Mutations in a nanobody designed against apoptosis inhibitor 5

A tyrosine near the start of the target chain offered both an aromatic ring for packing and a hydroxyl for hydrogen bonding. It lay in a helical site on apoptosis inhibitor 5, among hydrophobic and charged side chains. All structures, and all gains, losses and neutral effects described here, were computed rather than measured.

Target sequence: MPTVEELYRNYGILADATEQVGQHKDAYQVILDGVKGGTKEKRLAAQFIPKFFKHFPELADSAINAQLDLCEDEDVSVSL

Starting nanobody: EVQLVESGGGLVQAGGSLRLSCVASGIGANLDEKAWYRQPPGNERDWVATIDGDDTYYADSVKGRFTVSRDNAKNTLYLQMNSLEPEDTATYYCWDTPKMIWGQGTLVTVSS

Residues were numbered sequentially along each chain, not by an antibody scheme. Each mutant was made from the running best and compared with it, and every mutation was in the binder.

Mutant 1. Binding to the target after E33Q, in CDR1, was predicted to improve. Glutamine kept the glutamate's hydrogen bonds to target Y8 and Q47, and may have suited these neutral partners by avoiding a partly buried charge. Binder D52 also gained a hydrogen bond to Y8. This mutant became the running best.

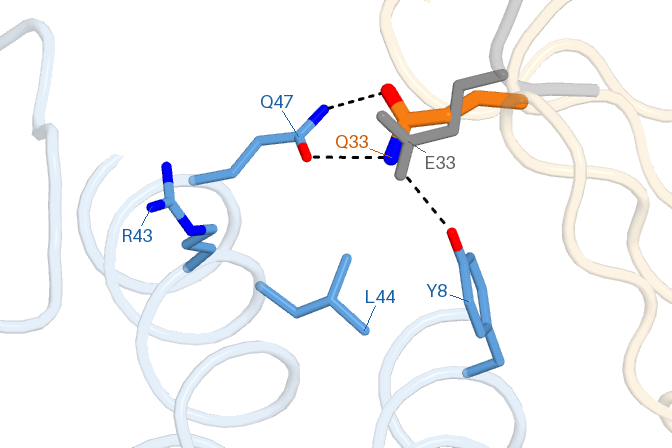
E33Q near Y8, R43, L44 and Q47, with the old side chain gray, the new one orange and target residues blue. Here and below, any dashes link polar atoms that lie close in one sampled model; the discussion ignores those that don't recur across predictions.

Mutant 2. The variant combining Y58W in CDR2 with T97R in CDR3 was computed to be affinity-reducing. Position 58 only grazed target E5 in either form. R97 gave up threonine's backbone hydrogen bond to target Y11 and bonded to Y8 and Q47, while binder Q33 lost both of those partners. Arginine may have displaced the glutamine, although neither mutation was tested alone.

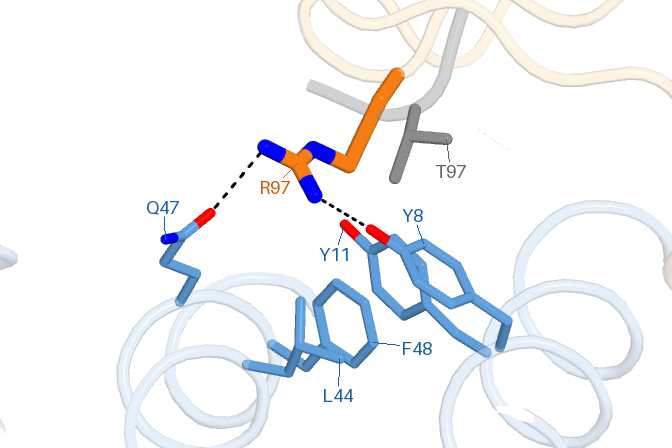
T97R with target Y8, Y11, L44, Q47 and F48.

Mutant 3. Within CDR2, the T50R change was predicted to decrease affinity greatly. Threonine had packed against target Y8, whereas the arginine mutant could not be docked reliably. A long, charged side chain probably fitted poorly beside the ring.

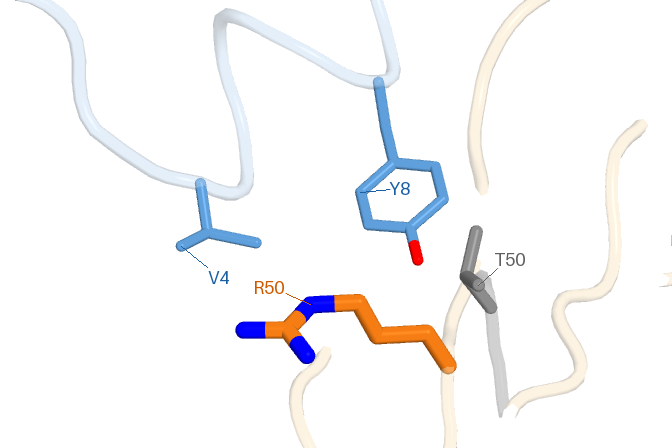
T50R with target V4 and Y8.

Mutant 4. Modelled binding after T50Y was greatly reduced. Threonine's contact with target Y8 gave way to an uncertain binding mode. Because tyrosine is neutral, bulk seemed a likelier common cause than charge.

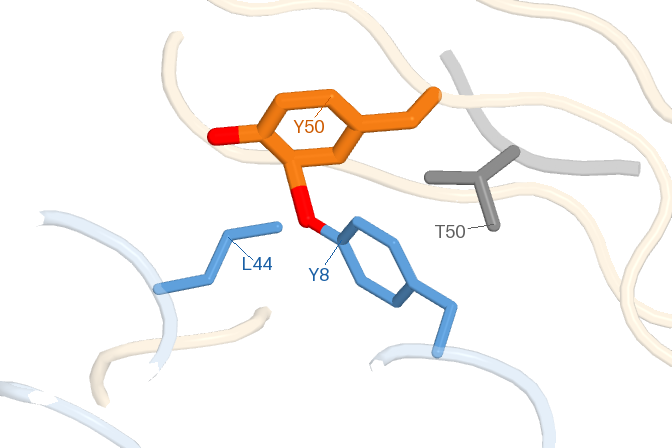
T50Y with target Y8 and L44.

Mutant 5. In complex with the target, the CDR2 variant D55R was predicted to be affinity-reducing. Aspartate had formed a salt bridge with target K40, and arginine put a positive charge beside that lysine, presumably repelling it. A new salt bridge from binder D46 to target R9 did not compensate.

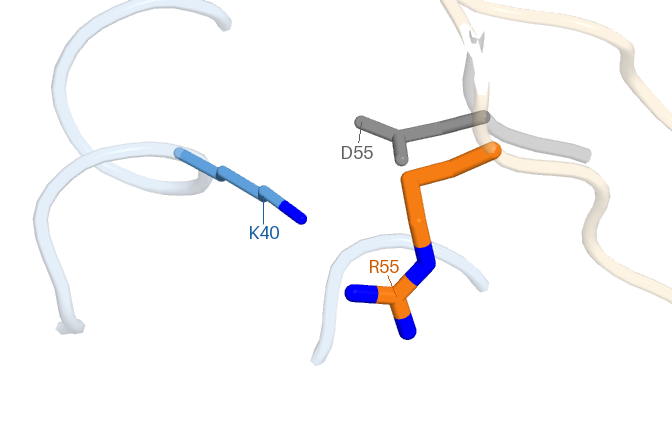
D55R with target K40.

Mutant 6. The Y57N change in CDR2 decreased the computed affinity. Tyrosine had lain against target V4, E5 and Y8. Asparagine retained only V4 and added a hydrogen bond to K40, while binder Q33 and D52 lost their bonds to Y8. The broad ring was apparently worth more than one new polar contact.

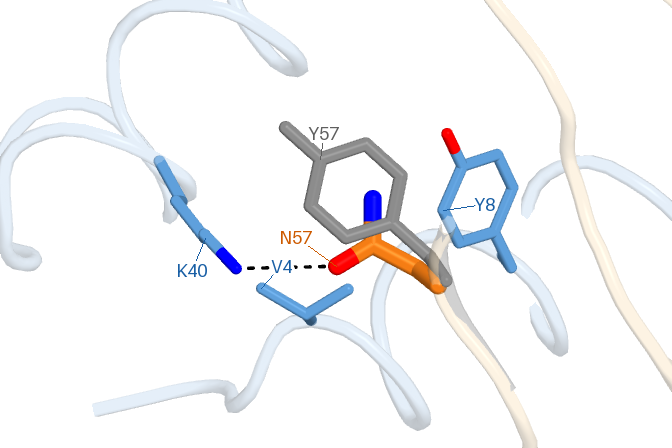
Y57N with target V4, Y8 and K40, the old binder laid onto the new pose.

Mutant 7. Binding after D52Y and D55F was predicted to fall sharply. These CDR2 aspartates had supplied a hydrogen bond to target Y8 and a salt bridge to K40, respectively, and no dependable complex emerged without them. Two aromatic rings may have crowded this polar patch, but their effects could not be separated.

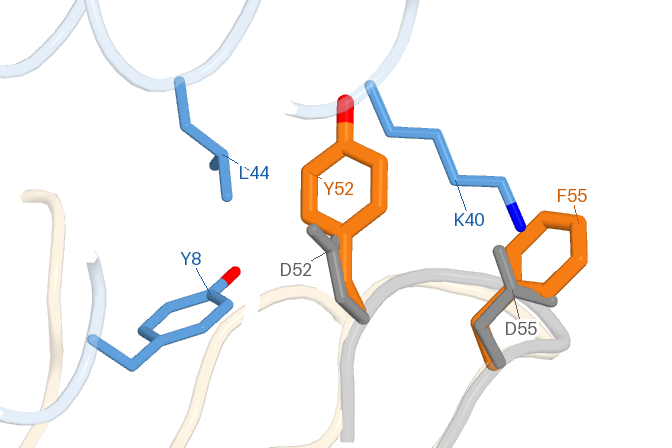
D52Y and D55F with target Y8, K40 and L44, the variant laid onto the earlier design's pose.

Mutant 8. The T50I and D55F variant was strongly affinity-reducing in the model. It altered both the packing on target Y8 and the charge pairing with K40, and its orientation on the target was unresolved. D55F had now appeared in two such mutants, but never alone.

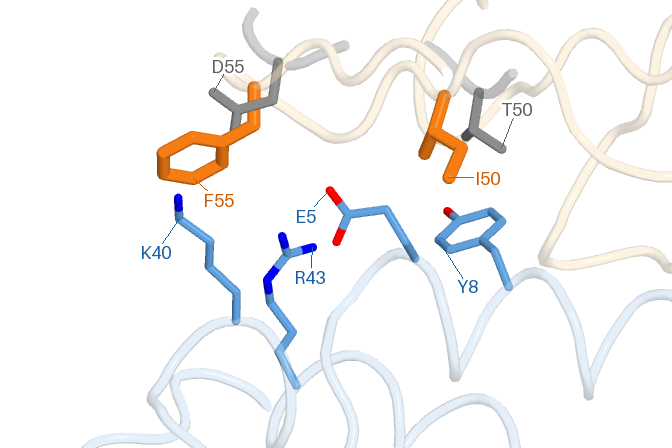
T50I and D55F with target E5, Y8, K40 and R43.

Mutant 9. Within CDR3, the P98H change left predicted affinity about the same. Both residues hydrogen-bonded to target K51 through the backbone, a contact that need not depend on the side chain. Proline was retained.

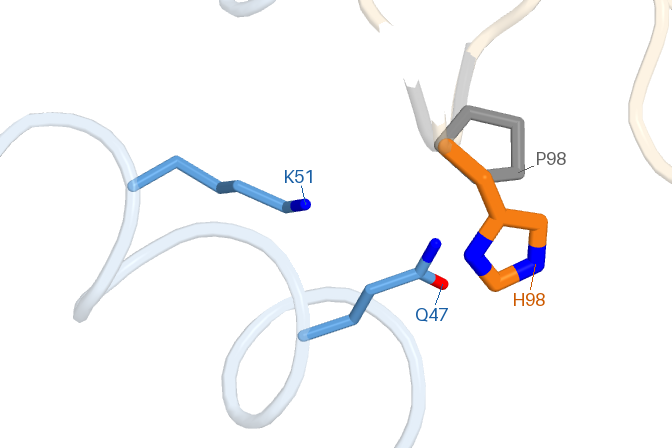
P98H with target Q47 and K51.

Mutant 10. Computed binding after T50L was reduced. Leucine still packed on target Y8, but binder W47 and Y57 lost contact with that ring, and binder Y37 no longer packed on target G12. Even a moderately larger side chain seemed to push its neighbours off the helix.

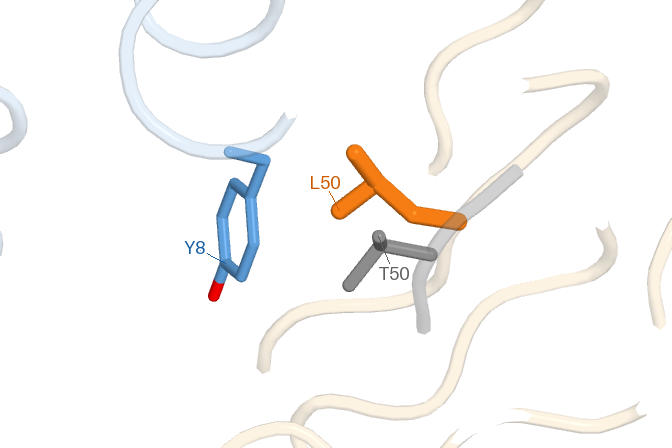
T50L with target Y8.

Mutant 11. The variant carrying Q33S and T50L was predicted to be strongly affinity-reducing, and no credible binding mode was found. Since T50L alone had done less harm, Q33S appeared to add to the loss. Serine was probably too short to maintain glutamine's hydrogen bonds to target Y8 and Q47.

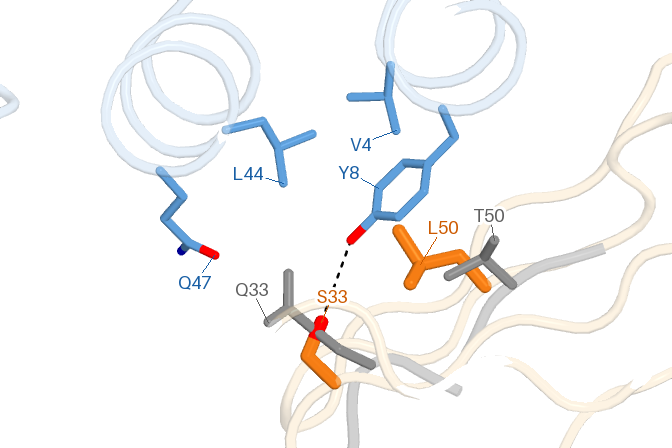
Q33S and T50L with target V4, Y8, L44 and Q47.

Mutant 12. Together, the CDR3 changes T97V and P98D increased the modelled affinity. Valine, similar in shape to threonine but nonpolar, kept the packing on target Y8, Y11 and F48 and the backbone bond to Y11. Aspartate kept the backbone bond to target K51 and added a salt bridge to it and a hydrogen bond to Q47. Either mutation could have supplied the gain, and both entered the running best.

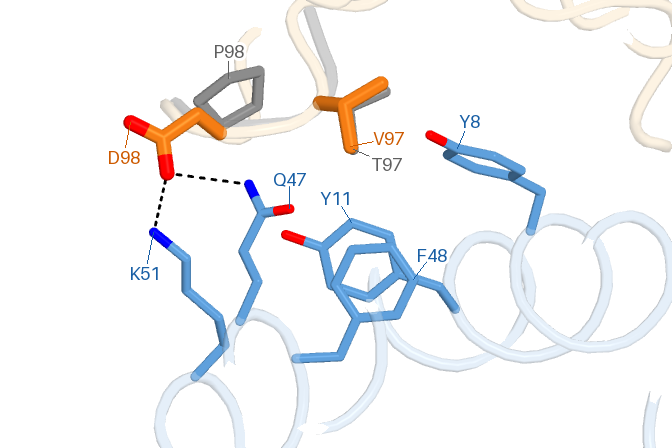
T97V and P98D with target Y8, Y11, Q47, F48 and K51.

Mutant 13. Binding after T50I and D98E was predicted to weaken. Both new residues preserved their predecessors' contacts, I50 with target Y8 and E98 with Q47 and K51. In the framework, however, binder Y37 lost target G12 and binder R45 lost a backbone bond to target D16, while W102 gained packing on D16. Crowding at position 50 would fit the earlier mutants, but a contribution from E98 could not be excluded.

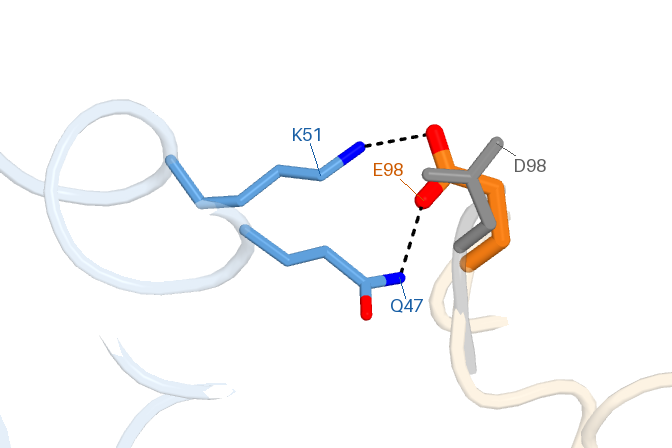
D98E with target Q47 and K51.

Mutant 14. The CDR3 variant W95I was computed to be strongly affinity-enhancing. Tryptophan had rested on target A15, whereas isoleucine packed against Y11. Binder Y57 gained packing on target K40 and binder D60 a backbone bond to target E5, although Y37 and R45 lost backbone bonds to G12 and D16. The smaller side chain may have let the binder settle better, though these exchanges alone did not explain so large a gain. This mutant became the running best.

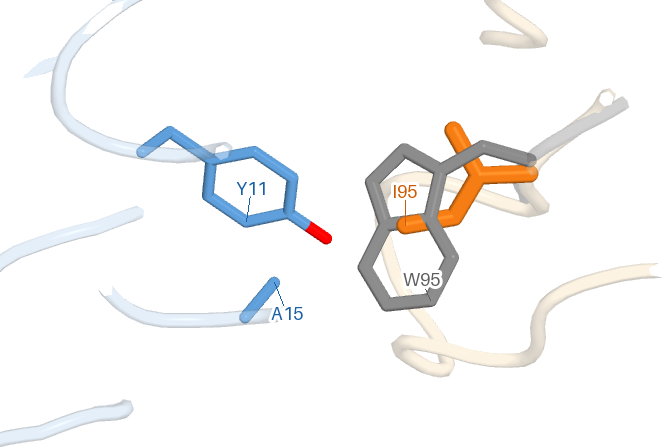
W95I with target Y11 and A15.

Mutant 15. The D55L change did not appreciably alter predicted affinity. In this background D55 only brushed target K40, and leucine made no persistent contact, so there was probably little to lose. Binder D98 also lost its hydrogen bond to target Q47. Aspartate was retained at position 55.

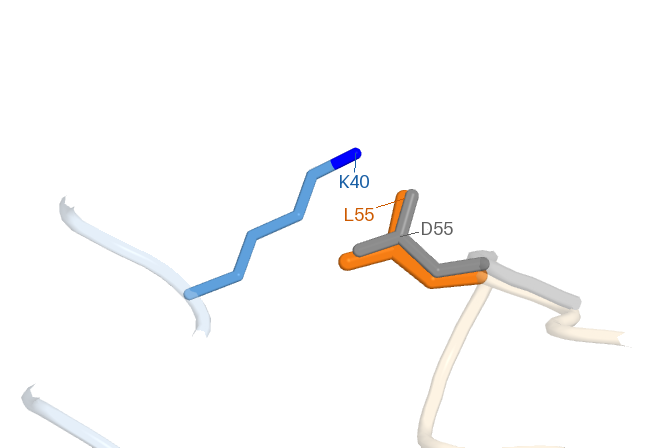
D55L with target K40.

Mutant 16. Modelled binding after D98R was essentially unchanged. Arginine gave up the salt bridge to target K51 and the hydrogen bond to Q47, keeping only the backbone bond to K51. Tolerance of a reversed charge suggested that those side-chain contacts contributed little here. D98R was not carried forward.

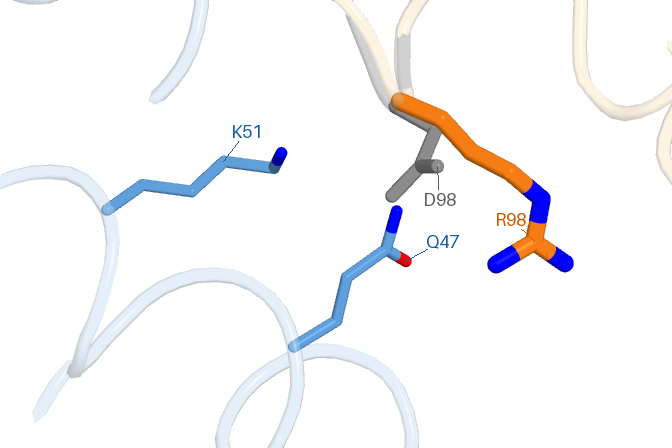
D98R with target Q47 and K51.

The best design overall was mutant 14, carrying E33Q, W95I, T97V and P98D. Its interface was modelled with confidence, and it was predicted to bind far better than the starting nanobody.

Final sequence: EVQLVESGGGLVQAGGSLRLSCVASGIGANLDQKAWYRQPPGNERDWVATIDGDDTYYADSVKGRFTVSRDNAKNTLYLQMNSLEPEDTATYYCIDVDKMIWGQGTLVTVSS

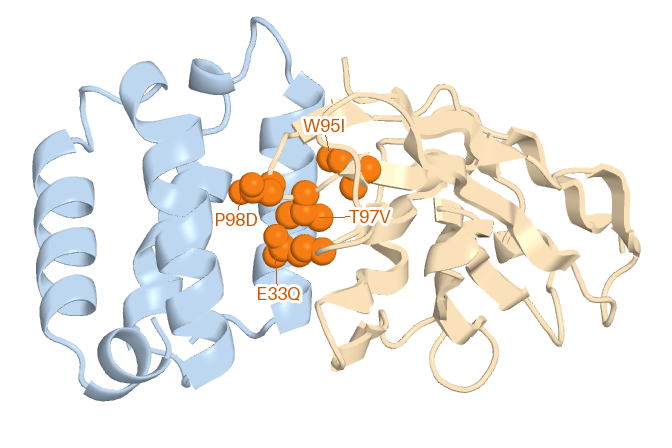
The final complex, with the target pale blue, the binder pale orange and side chains differing from the start shown as orange spheres.

The predictions favored close, uncrowded packing around target Y8 and Y11. Around Y8, they favored a neutral glutamine at binder position 33 that also reached target Q47, a small threonine at 50, and an aromatic ring at 57 covering target V4. Around Y11, they favored isoleucine over tryptophan at 95 and a compact residue at 97 that also met target F48, with binder M100 lying against target Y11, K51 and F52. In the framework, Y37 and W47 contacted the Y8 helix, and R45 and D46 paired with target D16 and R9, although none of these was varied.

Position 98 accepted varied side chains while keeping its backbone bond to target K51, and position 55 accepted leucine once its contact with target K40 had faded. The predictions disfavored larger residues at 50, asparagine at 57 and a positive charge at 55. Serine at 33, arginine at 97 and aromatic rings at 52 and 55 were also disfavored, but were tested only in combination with other mutations.